Our target is a DUF1819 domain-containing protein from Coriobacteriaceae. The site we care about lies toward its C-terminal end and is built mostly from loops, with hydrophobic side chains set among polar and acidic ones.

Here is the target: MDVGGGVAKNGGPSQTASHNPLADAPASGKSKTRFRNGRSAGADWAYRGTLTREQWLLTEIRIVARLRLDGTSDAEVLEKNLCHNYFQYPTEREIRSLTRACLLRLDNLSDDPTLQLELTRLIAHGTGNQAAQANLYAIMRTYRLVWEFMIGVIGQKYQTLDMRLAKHEIAEYLQGLRSQSDVVATWSDATLNKIRQVLAKCLTEAGYLASPRSDELRPVLLDLDLERLMHANGDATALPAFNCLE

And here is our starting minibinder, 67 residues long: MADYNKFFEAVWKAAQNPYLKKQAISYAEKFVKFLENQAGKLTEEQKKEREKAIKELKELIEKIKKL

Here is the predicted structure of the unmutated complex.
Amino acid sequence: MDVGGGVAKNGGPSQTASHNPLADAPASGKSKTRFRNGRSAGADWAYRGTLTREQWLLTEIRIVARLRLDGTSDAEVLEKNLCHNYFQYPTEREIRSLTRACLLRLDNLSDDPTLQLELTRLIAHGTGNQAAQANLYAIMRTYRLVWEFMIGVIGQKYQTLDMRLAKHEIAEYLQGLRSQSDVVATWSDATLNKIRQVLAKCLTEAGYLASPRSDELRPVLLDLDLERLMHANGDATALPAFNCLE
Amino acid sequence: MADYNKFFEAVWKAAQNPYLKKQAISYAEKFVKFLENQAGKLTEEQKKEREKAIKELKELIEKIKKL
């Protein structure tokens, strides 16, 4: 953004100078809609392409969660992160963007402030497994494409005891979204391939795959505190995504 | 079956960690209930495999409780 624009409105192509990239059109998605009330089929929940840049962020969201639990306001979280570079990123633009993504993911954990606080504690102070699963849950509640993938593909595999996830299945899921959504239809092949990579990485980091290239789905075991909180949050339909079968 | 064994291995591996033992037992008990309540058209061979898996899983739970 130029000097005169404190508002991010006239940013037409705010891309790199060399190729005037179209990053805000194909990769970013235009959605700011926050996931609400666990609706997996809500027509008003827009698809967000920003997952390509925002990615897994577990280390980062744990930092932000700890600051929030210490009573730090969102503005102070951003200010402290810009000052101290807790994320260890090279530019202030990245620090701002990823800090805001982490804050949004924490906000999306629940509409109930008590549940949001408890879920935030799992991210901030939980074991590595608790934090990873809670982070995946936050991502599911923030990005419609992840919510639908985890429930409709991964959860279905657990419910049918199908322990294989071929690489083409993630790509086929994403191509299906392109056919079903005018927004996703505008996303480039490069964008969809990057999202596929991010999904595989998220699955690996959360313990579903041994590596992003593996085609064997591991039976994860859902943390008992997260299970209780997902129930309290009204998300029983998402439990199969964590191999929690009833 | 190969798929059942992956679940048993995950339960057993988790149970070796004292911080995850309770979680492993809870998961395994739910898995027993899931298998017992599984509806659908199973062949007689599939029903026998499920019954064997249920038996083995119950035995695994008791073994874990003794850790």

Nothing here is measured in a lab; the structures and the outcomes are all computed predictions.

Let's get our bearings. Every residue I mention with a number above 100 is the target's, and the others are the binder's. The binder's first helix lies against Leu161, Met163 and Pro219. Its second helix presents Gln23, Tyr27, Lys30, Phe31 and Phe34 to a surface that includes Leu221, Glu227, Asn243 and Leu245. Each candidate is made from the best design so far and compared with it.

## Candidate 1: D3N/K30F

We begin with D3N/K30F. Asp3, in the binder's opening loop, rests against Met163, while Lys30 forms a salt bridge with Glu227. The result is a large predicted loss, and the binder cannot be placed with confidence. Phenylalanine cannot pair with glutamate's charge, which is a plausible cause, though the mutations arrive together.

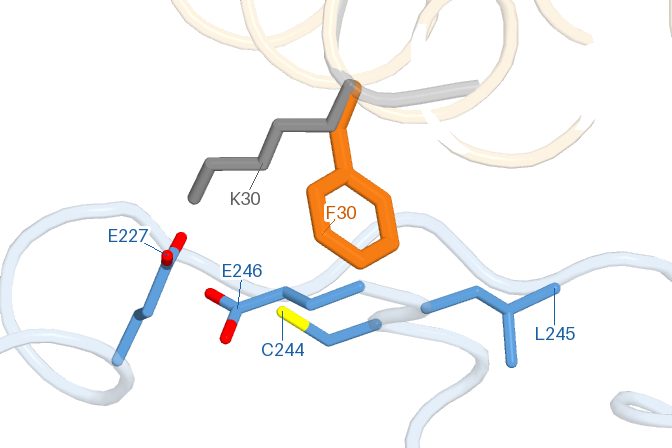
K30F is laid onto the earlier pose, with the old side chain gray, the new one orange, and target residues Glu227, Cys244, Leu245 and Glu246 blue. Here and below, any dashes link polar atoms that lie close in one sampled model; only those that persist from model to model count as bonds in the text.

## Candidate 2: Q23R/Q38N

Now take Q23R/Q38N. Gln23 hydrogen-bonds to the backbone of Leu221 and Leu222 and touches Leu224; Gln38, in a loop, has no lasting contact. This ranks far worse, again without a reliable pose. I suspect position 23, where the longer, charged arginine may fit the target's loop poorly.

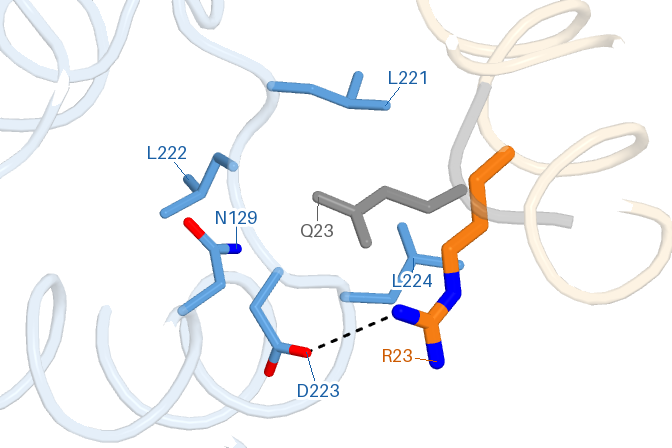
Q23R is shown with target residues Asn129 and Leu221 through Leu224.

## Candidate 3: D3N/F7I

D3N/F7I changes Asp3, next to Met163, and Phe7, whose ring lies against Leu161, Met163 and Pro219. It is a predicted gain, and we carry both mutations forward. Asn3 keeps Met163 and hydrogen-bonds to the Leu161 backbone, while Ile7 holds Met163 and Pro219. The new bond could be helping, or the smaller side chain, or both.

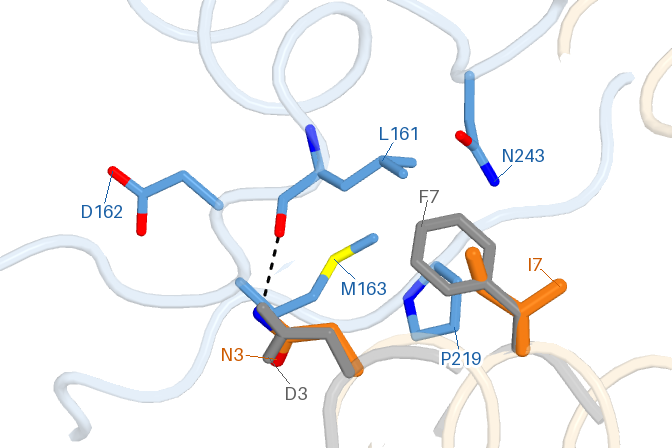
F7I and D3N appear with target residues Leu161, Met163 and Pro219.

## Candidate 4: Y4I/K6W

What about Y4I/K6W? Tyr4 leans on Leu161, and Lys6 touches Met163 and pairs with Glu216. Binding is predicted to weaken sharply. Trp6 reaches Met163 and Pro219, but the salt bridge goes, Ile4 only grazes Leu161, Asn3 loses its contacts, and Ile7 leaves Met163. Redistributing bulk this way may unseat the first helix.

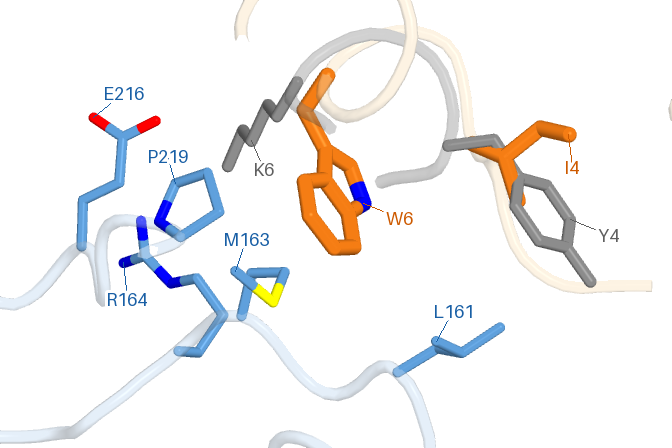
K6W and Y4I appear with target residues Leu161, Met163, Glu216 and Pro219.

## Candidate 5: K6A/I7Q

K6A/I7Q replaces that same lysine, along with the isoleucine on Met163 and Pro219. It ranks better and becomes the best design so far, with Asn3 retained. Ala6 sits on Pro219, and Gln7 hardly meets the target. Asn3 loses its contacts and Gln23 leaves Leu224, but Lys30 gains Cys244 and Phe34 gains Leu161. Perhaps a slimmer first helix lets the second settle. Notice that the Glu216 salt bridge is dispensable here.

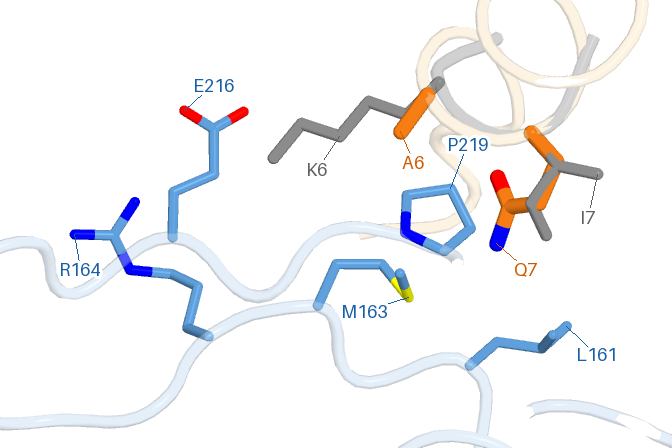
K6A and I7Q are shown with target residues Leu161, Met163, Glu216 and Pro219.

## Candidate 6: N3D/F34H

Next comes N3D/F34H. Asn3 now has no regular partner, whereas Phe34 nestles among Gln159, Leu161 and Leu245. We get a large predicted loss. Asp3 makes a backbone hydrogen bond with Leu161 and touches Met163. His34 bonds to the Gln159 backbone and keeps Leu245, but loses Leu161. Added hydrogen bonds apparently don't make up for a hydrophobic ring.

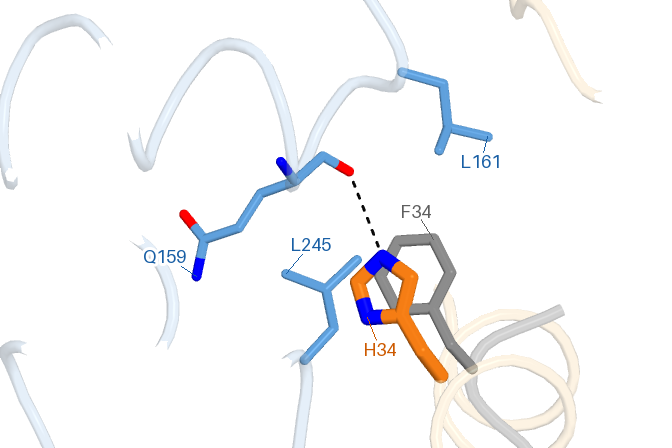
F34H is shown with target residues Gln159, Leu161 and Leu245.

## Candidate 7: N3D/Y27A

N3D/Y27A pairs the same loop mutation with one at Tyr27, which lies against Leu221 and Asn243 and hydrogen-bonds to the latter. This is predicted to be very damaging. Asp3 again finds Leu161 and Met163, but Ala27 keeps only Leu221, the pose shifts, and Phe34 leaves Leu161. The tyrosine probably helps position the helix.

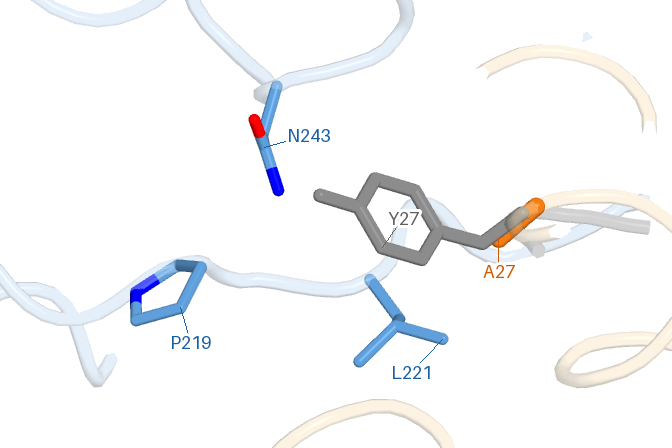
Y27A appears with target residues Pro219, Leu221 and Asn243.

## Candidate 8: Q23E/F31I

Consider Q23E/F31I. Gln23 currently bonds to the Leu221 backbone and touches Leu221 and Leu222; Phe31 contacts Leu161. The candidate ranks far worse. Glu23 bonds to the Leu224 backbone instead and sits near Asp223, where like charges may repel. Ile31 merely brushes Leu245, so lost packing could also contribute.

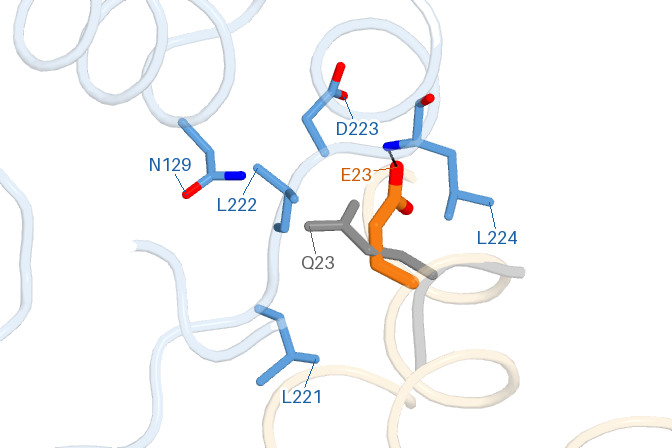
Q23E is shown with target residues Asn129 and Leu221 through Leu224.

## Candidate 9: F34H/A39S

F34H/A39S alters the ring among Gln159, Leu161 and Leu245, plus a loop alanine with no consistent contact. It ranks worse. His34 keeps all those neighbours and adds a bond to the Gln159 backbone, while Ser39 stays unengaged. The contacts alone don't explain the loss; my guess is that histidine is too polar for these leucines.

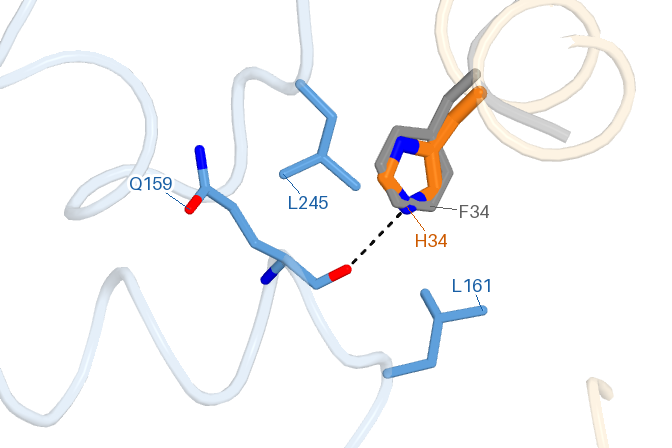
F34H appears beside target residues Gln159, Leu161 and Leu245.

## Candidate 10: A2P/F34H

In A2P/F34H, that same Phe34 mutation joins one at Ala2, which has no stable target contact. The predicted loss is large. Pro2 picks up Leu161, while His34, still bonded to Gln159, loses it. Histidine has now accompanied a loss with different partners, which points toward position 34 without isolating it.

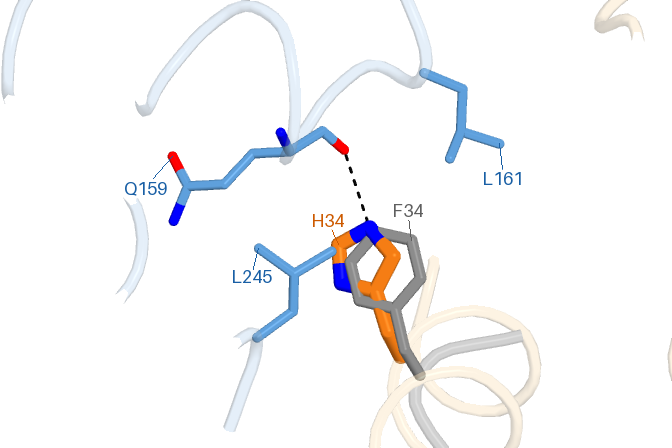
Target residues Gln159, Leu161 and Leu245 are drawn around F34H.

## Candidate 11: Q7I/Y27R

Q7I/Y27R changes the lightly engaged Gln7 and the tyrosine spanning Leu221 and Asn243. It is predicted to weaken binding greatly. The binder adopts another pose, with Ile7 on Leu221 and Arg27 bonding to the Leu222 backbone and pairing with Glu227. That salt bridge looks attractive, but giving up Asn243 may cost more.

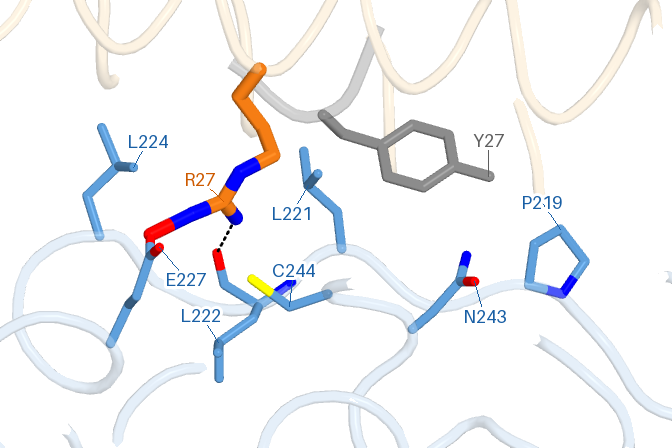
Y27R is shown with target residues including Leu221, Leu222, Glu227 and Asn243.

## Candidate 12: M1Y/Y27W

With M1Y/Y27W, we replace Met1, which skims Leu161, and again the tyrosine bonded to Asn243. This ranks far worse. Tyr1 finds no lasting partner. Trp27 keeps Leu221 and Asn243, now bonding to the latter's backbone, but Gln23 loses its backbone bond and Ala6 leaves Pro219. The larger ring may displace its neighbours.

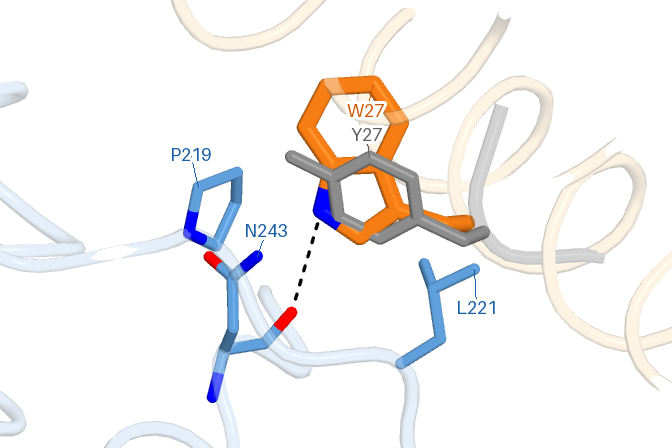
Y27W appears with target residues Pro219, Leu221 and Asn243.

## Candidate 13: A6L/A24E

A6L/A24E takes two alanines: Ala6, on Pro219, and Ala24, just within reach of Leu221. The pair is predicted to be highly damaging, and no trustworthy pose emerges. Leucine might crowd Pro219, or glutamate might put a charge against Leu221, but we have no contacts to decide it.

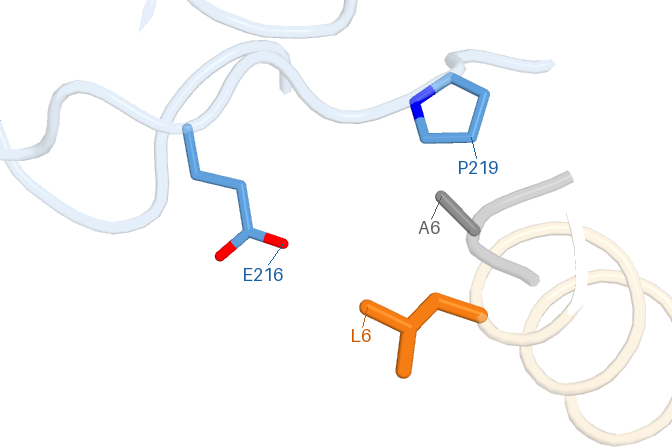
A6L is laid onto the earlier pose, with target residues Glu216 and Pro219.

## Candidate 14: Q23M/A24L

Q23M/A24L changes the glutamine bonded to Leu221's backbone and the alanine grazing that leucine. Here we see a large predicted loss, with the binder's placement uncertain. Methionine's side chain cannot donate that hydrogen bond, and leucine may need too much room. Either could outweigh the added hydrophobic surface.

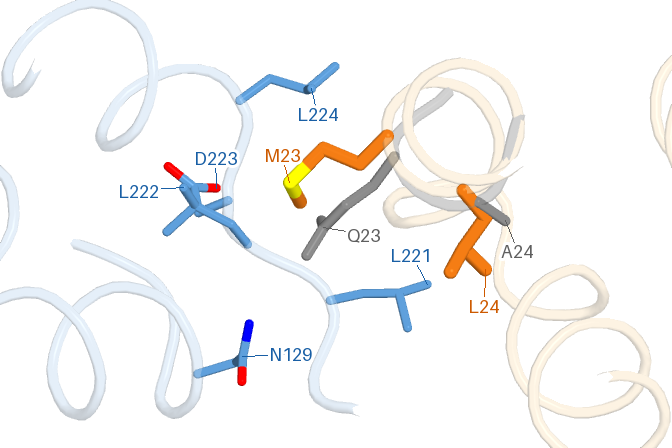
Q23M and A24L are laid onto the earlier pose, with target residues Asn129 and Leu221 through Leu224.

## Candidate 15: K30F/F34E

Turn to K30F/F34E. Lys30 pairs with Glu227 and touches Cys244, and Phe34 meets Gln159, Leu161 and Leu245. The candidate ranks far worse and yields no dependable pose. Both mutations look chemically mismatched: a nonpolar ring faces an acid, and an acid faces leucines.

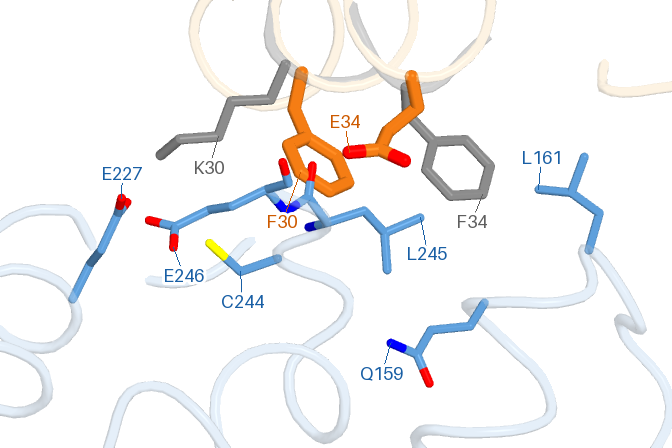
K30F and F34E are laid onto the earlier pose, with target residues including Leu161, Glu227 and Leu245.

## Candidate 16: Q23F/Y27R

Q23F/Y27R replaces the side chains that hydrogen-bond to Leu221 and Asn243. Predicted binding is much weaker. In a changed pose, Phe23 rests on Leu224, and Arg27 touches Leu221, Leu224 and Cys244 while again pairing with Glu227. Arginine here may draw the helix into a less favorable arrangement.

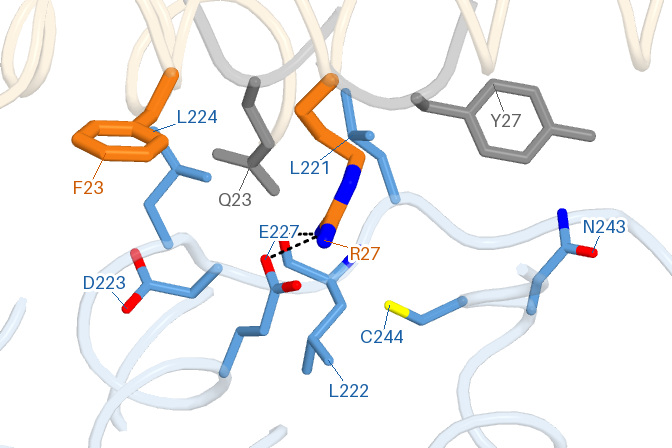
Y27R and Q23F appear with target residues including Leu221, Leu224, Glu227 and Cys244.

## Candidate 17: N3F/Q23R

N3F/Q23R swaps the unengaged Asn3 and the glutamine against Leu221 and Leu222. It brings a large predicted loss. Yet Phe3 gains Leu161 and Met163, and Arg23 keeps the backbone bond, adds one to Asn129 and pairs with Asp223. Meanwhile, Lys30 leaves Cys244 and Phe34 leaves Leu161. Those distant losses may matter, but the contacts offer no clear explanation.

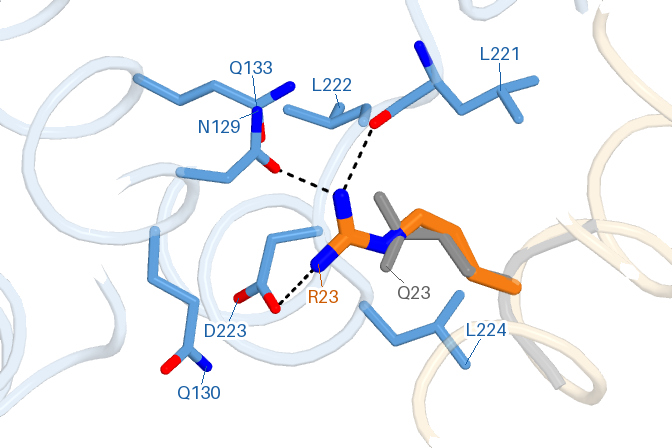
Q23R is shown with target residues including Asn129, Leu221 and Asp223.

## Candidate 18: F31I/F34W

F31I/F34W changes both phenylalanines on Leu161, the second of which also meets Gln159 and Leu245. This is predicted to be strongly damaging. Ile31 scarcely reaches Leu245, and Trp34 keeps only Leu161. Both remain hydrophobic, so shape seems to matter too.

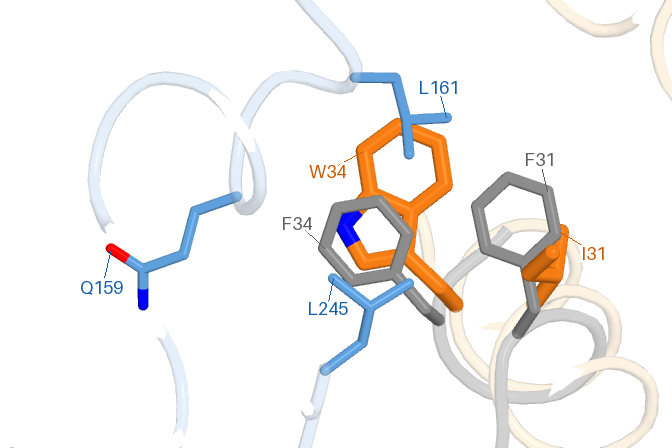
F34W and F31I appear with target residues Gln159, Leu161 and Leu245.

## What the target wants

The overall best is candidate 5, which carries D3N/K6A/F7Q relative to the start. It ranks far better than the starting design, and its interface is predicted with confidence.

Here is its sequence: MANYNAQFEAVWKAAQNPYLKKQAISYAEKFVKFLENQAGKLTEEQKKEREKAIKELKELIEKIKKL

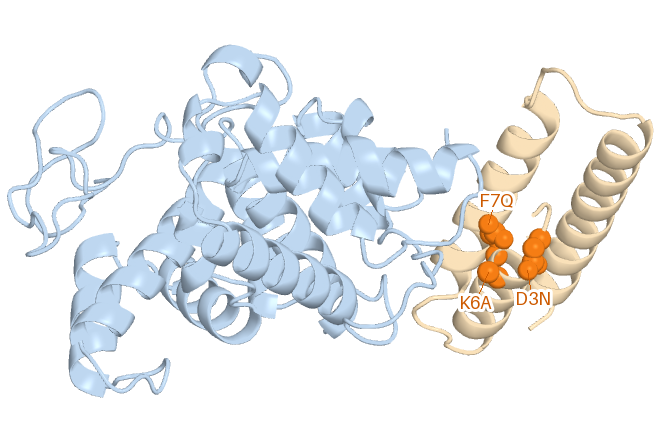
The whole final complex shows the target in pale blue and the binder in pale orange, with side chains that differ from the start as orange spheres.

So what do the predictions favor? Our mutations come in pairs, so take each preference as an inference. The binder's second helix carries most of the interface. It does best with glutamine at 23 for the Leu221 backbone, tyrosine at 27 for Leu221 and Asn243, and lysine at 30 for Glu227. Phenylalanines at 31 and 34 cover Leu161, with Phe34 also reaching Gln159 and Leu245. On the first helix, the predictions favor a light touch: alanines at 6 and 10 against Pro219, and no need for a ring at 7.

They argue against bulky residues at 6, larger ones at 24, a nonpolar ring at 30, isoleucine at 31, and polar, charged or oversized side chains at 34. Above all, they discourage trading the fit of Gln23, Tyr27 or Phe34 for an extra hydrogen bond or salt bridge.